Student: What surface does the binder cover on this target, a DUF1902 domain-containing protein from Caulobacteraceae?

Target: MARTFYVKAIWAPEAEVWCSESDIPGLVLQSETLEEFEDLIRHFAPDLLASNLNIHEAVTIRFDASRQLDVAAA

Starting nanobody: QVQLQESGGGLVQAGGSLRLSCAASERLDSRYAVGWFRQGPGKEREFAAAIVFIFDRTYYADSVKGRFTISRDNDKNTVYLQMNSLKPDDTAVYYCAAVRRAGALSDFSPSDFDYWGQGTQVTVSS

This is the structural model for those sequences.
């Protein structure tokens, strides 16, 4: 049974980047686009899972993104 | 080029407290992370604490959790390390380091950080 982890990309308006929140220890990411964000997850998560949690098999990552929009009145 | 200057080190008895400051030569925008590293006599430089400016998220080495607190004052371009319940094993040169992230910080390794201060000595006597 594959372990499931989560990664959430939260938009930081002042910095104009997506920031990570995750249950993978050490996975601290910033990127300008969600496409880049996913690439960073795929690049860094395997090494962190191995080094920090001793996990050397494939895992499932639930990936969410959230952003707040302010919409002007008509 | 960001320049960092540590201050606030000194001699303190075990159980005491010190507050270190890391002043930056220019404003660090919200993409920065700042960390404190320390190097004891005959030891390698090790991670102590870091703050990622996005949402002021903080991270600590297990050896200092509950005793050290990292914080910042954006108006003063300064990051602080409050060190409480100091032990002789905390004796080290403490370095402030910064990086403007465009990707990831893994494990808060010294190689993740681009800018370094000159260090401030903390000595905890028994």
């Amino acid at each position: 049974m594959a372990r499931t982890f989560y990664v959430k990309a939260i938009w930081a308006p002042e910095a104009e980047v997506w920031c990570s929140e995750s249950d993978i220890p050490g996975l601290v990411l910033q990127s300008e686009t969600l496409e880049e964000f996913e690439d960073l997850i795929r690049h860094f998560a395997p090494d962190l899972l191995a080094s920090n949690l001793n996990i050397h098999e494939a895992v499932t990552i639930r990936f969410d993104a959230s952003r707040q929009l302010d919409v002007a009145a008509a | 080029q960001v320049q960092l200057q540590e201050s606030g080190g000194g001699l303190v008895q075990a159980g005491g407290s010190l507050r270190l400051s890391c002043a930056a030569s220019e404003r660090l925008d919200s993409r920065y992370a700042v960390g404190w590293f320390r190097q004891g006599p005959g030891k390698e430089r090790e991670f102590a604490a870091a703050i990622v400016f996005i949402f002021d998220r903080t991270y600590y080495a297990d050896s200092v959790k509950g005793r050290f607190t990292i914080s910042r004052d954006n108006d003063k371009n300064t990051v602080y390390l409050q060190m409480n319940s100091l032990k002789p094993d905390d004796t080290a040169v403490y370095y402030c380091a910064a990086v403007r992230r465009a990707g990831a910080l893994s494990d808060f390794s010294p190689s993740d950080f681009d800018y370094w201060g000159q260090g401030t000595q903390v000595t905890v006597s028994s």

Tutor: It spans strands carrying target residues Ile10, Cys19 and Val28 to Ser31, nearby loops, and a helical face including Phe44, Leu48 and Asn52. Numbering is sequential along each chain, rather than by antibody convention. All structures and binding effects here are model predictions, and experiments might show something different.

Student: Each design is compared with the best so far, the reference. What does Arg57→Ile do in the binder's CDR2?

Tutor: It scores below the starting design. A positive charge gives way to a branched hydrocarbon, but neither version has a reliable placement on the target, so contacts cannot explain it.

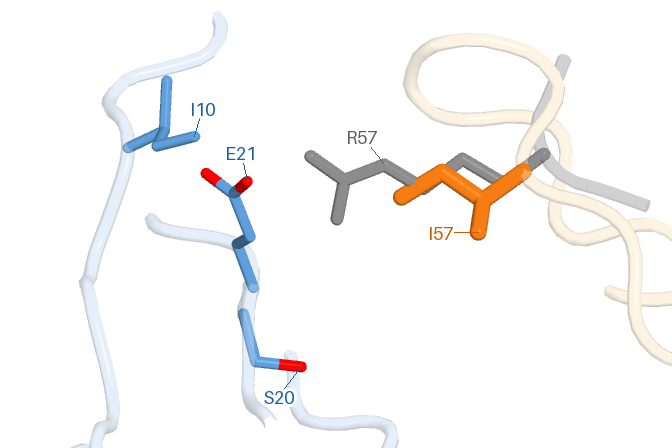
Arg57→Ile near target Ile10, Ser20 and Glu21, with the old side chain gray, the new one orange and target residues blue. Dashes in these pictures mark polar contacts in a single prediction; the description keeps to bonds found in a majority of the models.

Student: What about Ser30→Tyr/Ser106→Gly, in CDR1 and CDR3?

Tutor: The calculation disfavors the pair. One site gains a ring and the other loses its side chain, while the binding geometry stays uncertain.

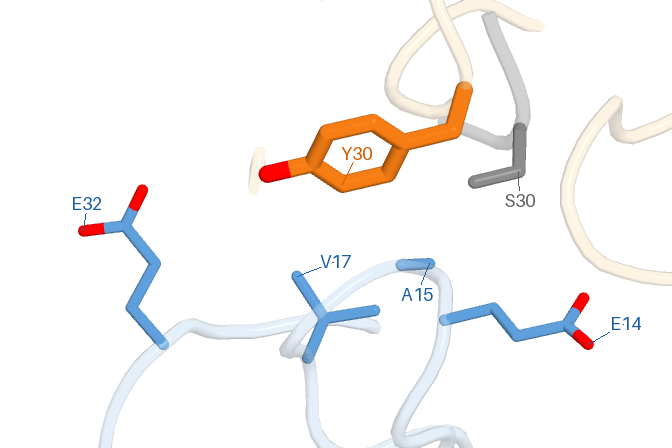
Ser30→Tyr with target Glu14, Ala15, Val17 and Glu32.

Student: And Phe55→Ile/Phe108→Ile?

Tutor: That is predicted to be deleterious. Both CDR2 and CDR3 give up an aromatic ring, but without a dependable pose neither loss can be tied to a contact.

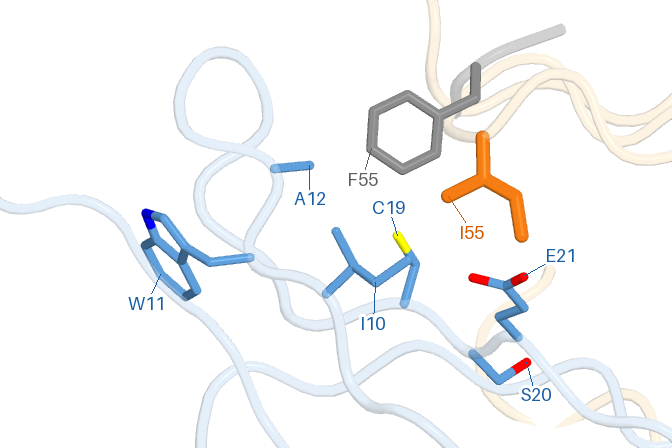
Phe55→Ile with target Ile10, Ala12 and Cys19.

Student: How does Ser30→Tyr fare alone?

Tutor: It scores below the reference, so tyrosine is unhelpful even without Gly106. The pose is again unresolved, and the starting design remains the reference.

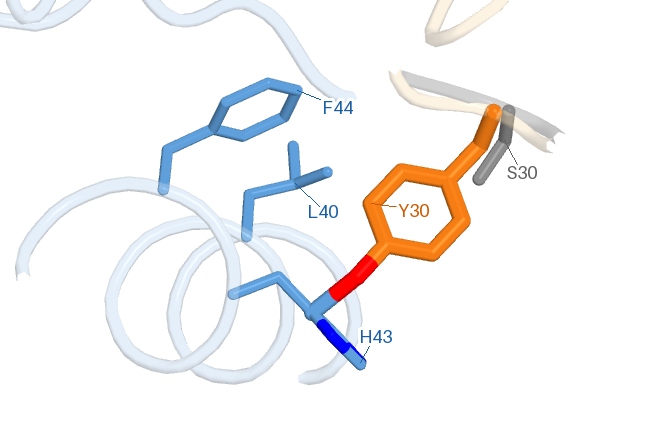
Ser30→Tyr near target Leu40, His43 and Phe44, with the old binder laid onto the new pose.

Student: What happens with Asp107→Asn in CDR3?

Tutor: The calculation favors it, and it becomes the reference. A well-defined pose now appears. Binder Asn107 makes a backbone-to-backbone hydrogen bond with target Gly26, rests against Leu48 and hydrogen bonds to Asn52. The amide keeps aspartate's shape without its charge, which plausibly suits a partly enclosed site.

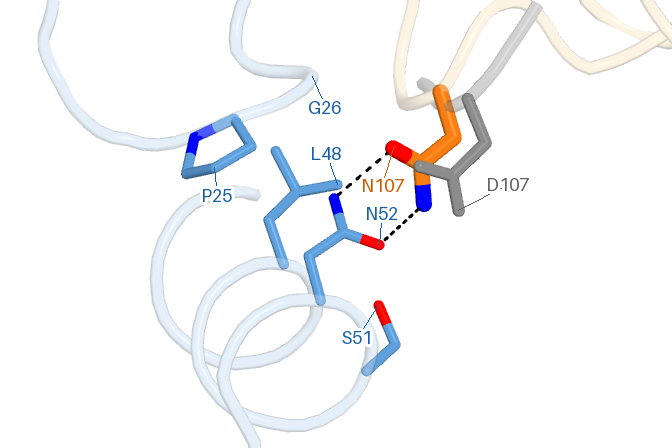
Asp107→Asn with target Gly26, Leu48 and Asn52.

Student: With Asn107 in place, what of Val52→Leu/Phe108→Leu?

Tutor: It scores far below the reference. In CDR2, binder Val52 only grazes target Val28 and Gln30, while Phe108 lies against Val28. With two leucines, the pose becomes uncertain again. Crowding at 52 or losing the ring at 108 could be responsible.

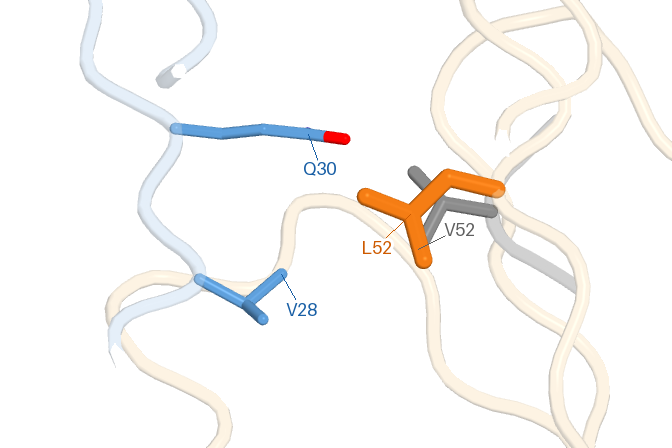
Val52→Leu with target Val28 and Gln30.

Student: And Ser30→Ala?

Tutor: This is predicted to be neutral. Binder Ser30 brushes target Glu14 and Ala15, whereas alanine settles against Ala15. The hydroxyl seems dispensable, but the new contact brings no clear gain, so serine stays.

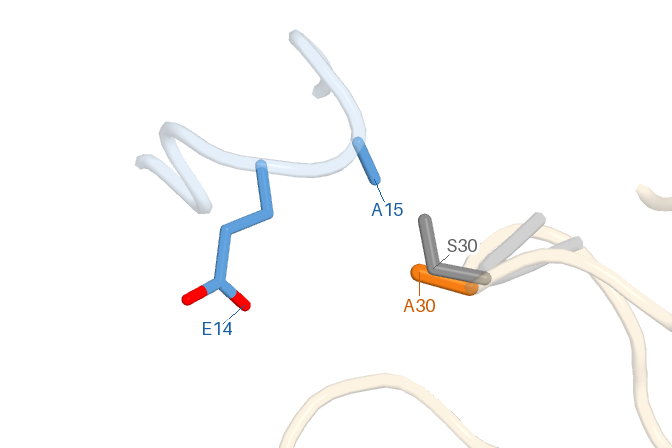
Ser30→Ala with target Glu14 and Ala15.

Student: What does Ala102→Leu/Ser106→Ala do in CDR3?

Tutor: It is strongly favored by the calculation and becomes the reference. Binder Ala102 has no persistent contact, but leucine reaches target Val17, Gln30 and Glu32. Ala106 keeps serine's contact with target Phe44 and adds Leu48. Elsewhere, binder Phe55 gains target Cys19, while binder Arg31 leaves Val17. A longer side chain across the strands and a methyl against the hydrophobic helical face both make sense, though the credit cannot be divided.

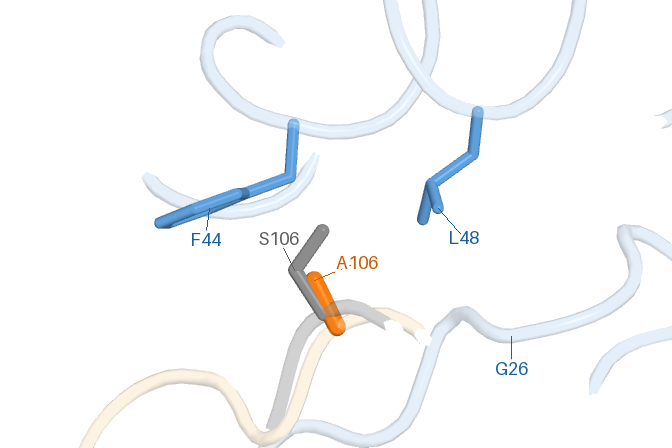
Ser106→Ala with target Gly26, Phe44 and Leu48.

Student: From there, what about Leu102→Ala/Ala106→Phe?

Tutor: That scores far below the reference. Binder Ala102 only skims target Gln30 and Glu36. Phe106 keeps target Phe44 and Leu48 and adds Asp47, and binder Arg101 gains packing on Val28 and hydrogen bonds to Gln30. However, binder Asn107 loses its backbone bond to Gly26. The ring may displace the loop, and losing leucine's packing may also hurt.

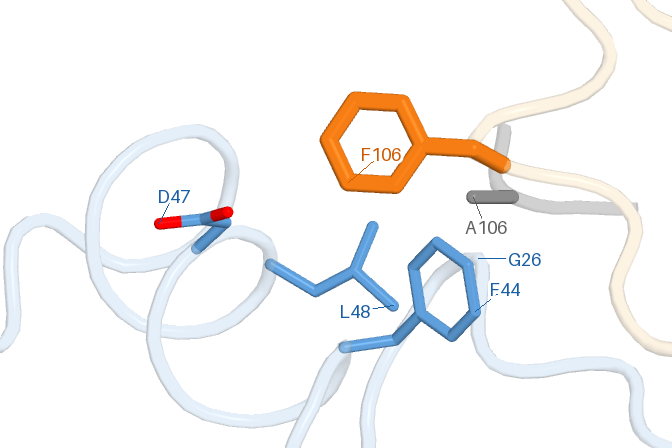
Ala106→Phe with target Gly26, Phe44, Asp47 and Leu48.

Student: What if Asn107→Asp is made in the current reference?

Tutor: The calculation strongly disfavors it. Both residues bond to the target's Gly26 backbone and to Asn52, so the contacts do not explain the drop. A likely cost is stripping water from a carboxylate, especially on a target already rich in acidic residues.

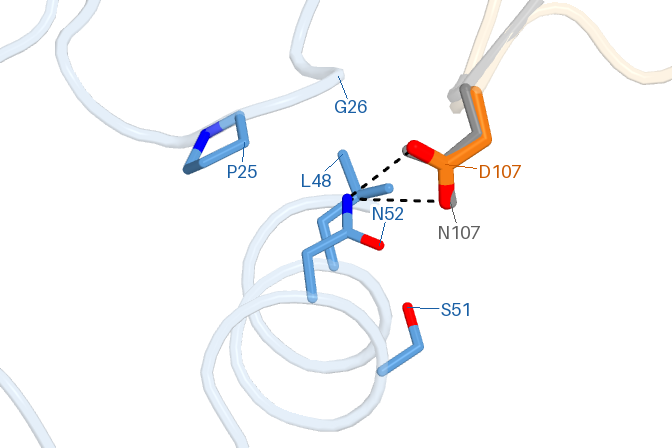
Asn107→Asp with target Gly26, Leu48 and Asn52.

Student: And Ala106→Ser/Asn107→Leu?

Tutor: It is predicted to be deleterious. Binder Ser106 no longer holds target Phe44 and Leu48. Leu107 lacks the bonds to Gly26 and Asn52 and merely grazes Val28. Binder Phe108 also leaves Val28, although Arg101 gains a backbone hydrogen bond to target Gln30. Being uncharged may not suffice at 107, since leucine's side chain cannot hydrogen bond, but the serine clouds that inference.

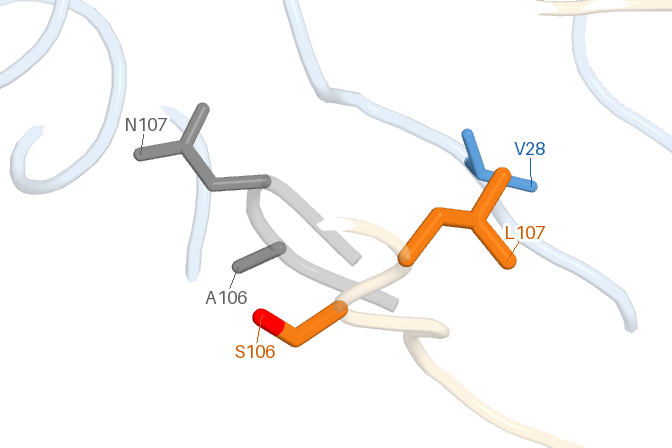
Ala106→Ser/Asn107→Leu with target Val28, the old binder laid onto the new pose.

Student: How does Tyr59→Trp/Leu105→Trp, in CDR2 and CDR3, compare?

Tutor: It scores about level with the reference, which stays. Either ring at binder position 59 lies on target Val28. Trp105 preserves leucine's backbone bond and packing with Val28 and adds Gln30. Meanwhile binder Ile54 loses Gln30 and Ala106 loses Phe44, so gains and losses may cancel.

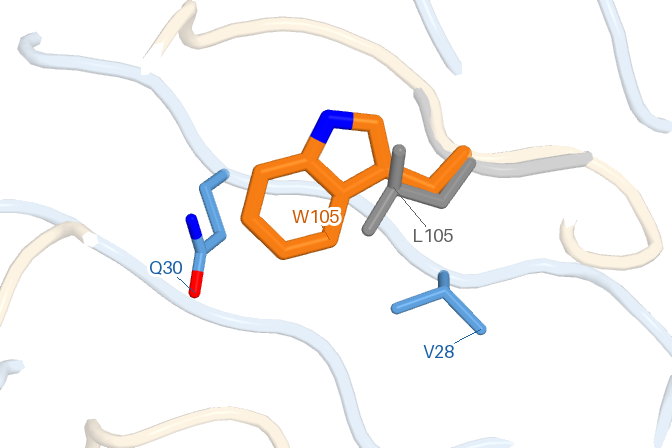
Leu105→Trp with target Val28 and Gln30.

Student: What about Ile54→Met in CDR2?

Tutor: The prediction is strongly deleterious. Binder Ile54 nestles among target Ala12, Ala15, Val17, Cys19 and Gln30, and methionine gives up Val17 and Gln30. Both are hydrophobic, so shape probably matters: a compact branch seems to fill this patch better than a flexible, unbranched chain.

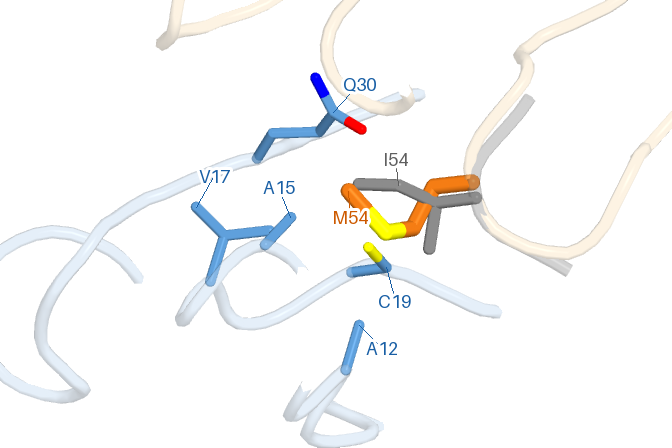
Ile54→Met with target Ala12, Ala15, Val17, Cys19 and Gln30.

Student: And Tyr59→Leu/Leu105→Tyr?

Tutor: This design scores far below the reference. Both positions keep their contacts with target Val28, and binder Arg57 gains Val28 and a hydrogen bond to Ser20. But binder Ala106 loses Phe44, and Asn107 loses its bonds to Gly26 and Asn52, suggesting that CDR3 shifts. Bulk at 105 alone is a poor explanation, since the design with tryptophan there holds level.

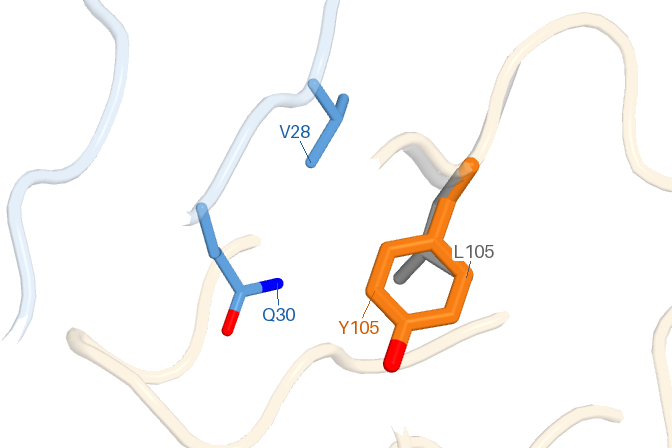
Leu105→Tyr with target Val28 and Gln30.

Student: What does Ala106→Trp do by itself?

Tutor: It is heavily disfavored by the calculation. Tryptophan touches target Phe44 and Leu48 just as alanine does, but binder Asn107 loses its backbone bond to Gly26. The design containing Phe106 loses the same bond, which suggests that a large ring here pries the neighboring backbone away.

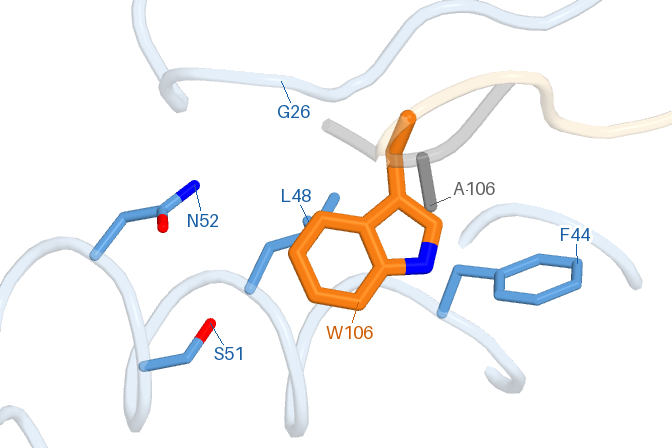
Ala106→Trp with target Gly26, Phe44, Leu48 and Asn52.

Student: How about Arg101→Phe in CDR3?

Tutor: It scores far above the reference and takes its place. Binder Arg101 has no lasting contact, whereas Phe101 lies against target Gln30 and makes a backbone hydrogen bond to it. Binder Arg31 regains Val17, and Leu102 trades Val17 for Ser31. Binder Ile54 loses Gln30, and Phe55 loses Ala12. A flat, uncharged ring may cover the glutamine and steady the loop better than a mobile arginine.

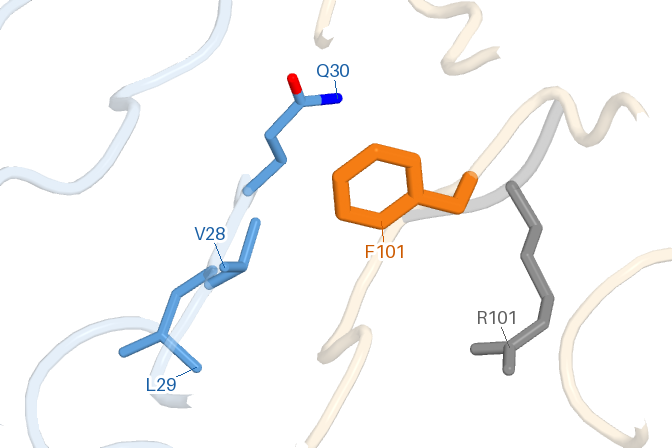
Arg101→Phe with target Val28, Leu29 and Gln30.

Student: With Phe101 carried forward, what does Tyr59→Trp do alone?

Tutor: It is predicted to be neutral, so tyrosine stays. Both rings rest on target Val28, and the larger one apparently adds little. Binder Arg57 loses its salt bridge to target Glu21 without an evident net penalty.

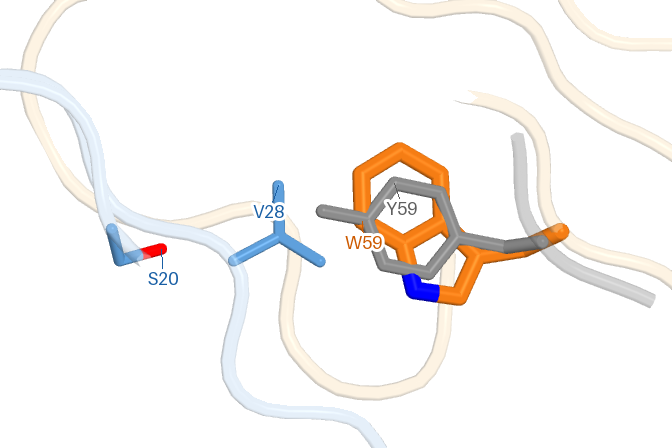
Tyr59→Trp with target Ser20 and Val28.

Student: And Phe101→Asp?

Tutor: The calculation disfavors it. Aspartate hardly reaches target Gln30, and the backbone bond disappears. Binder Leu102 slides from target Ser31 and Glu32 to Leu29 and Gln30, while Phe55 trades Cys19 for Ala12. With both charged residues trailing phenylalanine, the ring's packing looks like the useful feature.

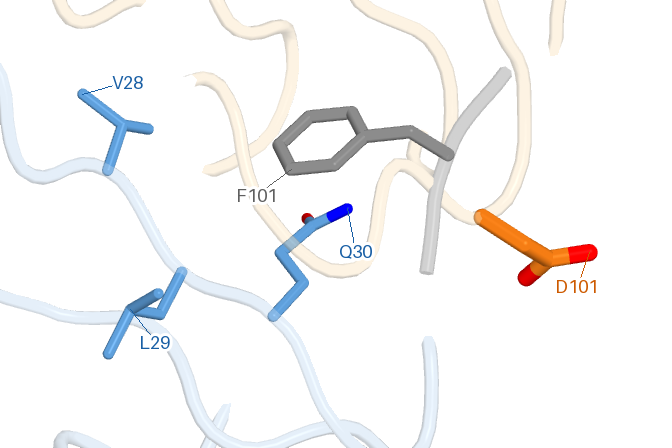
Phe101→Asp with target Val28, Leu29 and Gln30.

Student: Which design is best overall?

Tutor: The one carrying Arg101→Phe/Ala102→Leu/Ser106→Ala/Asp107→Asn, all in CDR3. It scores far above the start and has a confidently predicted interface.

Final nanobody: QVQLQESGGGLVQAGGSLRLSCAASERLDSRYAVGWFRQGPGKEREFAAAIVFIFDRTYYADSVKGRFTISRDNDKNTVYLQMNSLKPDDTAVYYCAAVRFLGALANFSPSDFDYWGQGTQVTVSS

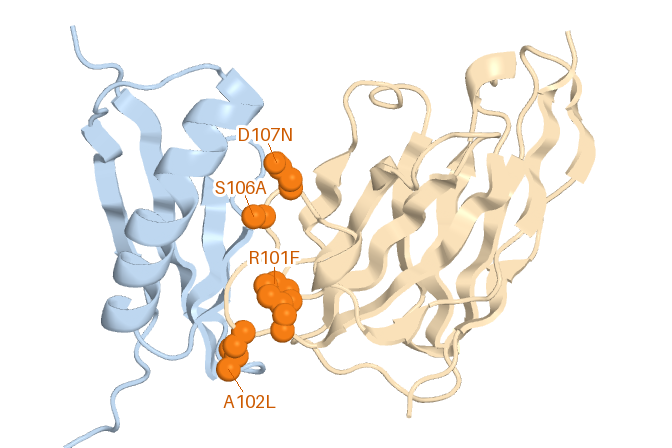
The whole final complex, with the target pale blue, the binder pale orange and side chains that differ from the start as orange spheres.

Student: So what does this target want from a binder?

Tutor: The predictions favor a CDR3 running along the target's strand, with binder Gly103, Leu105 and Asn107 pairing their backbones with target Gln30, Val28 and Gly26. Around that, they favor an aromatic ring at 101 against Gln30 and a neutral amide at 107 for Asn52. Leucine at 102 and alanine at 106 are favored as a pair, with binder Ala104 and Ala106 meeting the hydrophobic helical face.

In CDR2, the preference is for branched Ile54 by target Ala12, Ala15 and Cys19, with Phe55 alongside on Ile10 and Cys19. Binder Tyr59 and Phe108 cover Val28, and tryptophan serves about equally at 59. Binder Arg31 and Arg57 form salt bridges with target Glu32 and Glu21, though the latter appears dispensable.

The predictions argue against aspartate at 107, arginine or aspartate at 101, a large ring at 106 and methionine at 54. Added bulk is not favored when it costs the backbone pairing near target Gly26.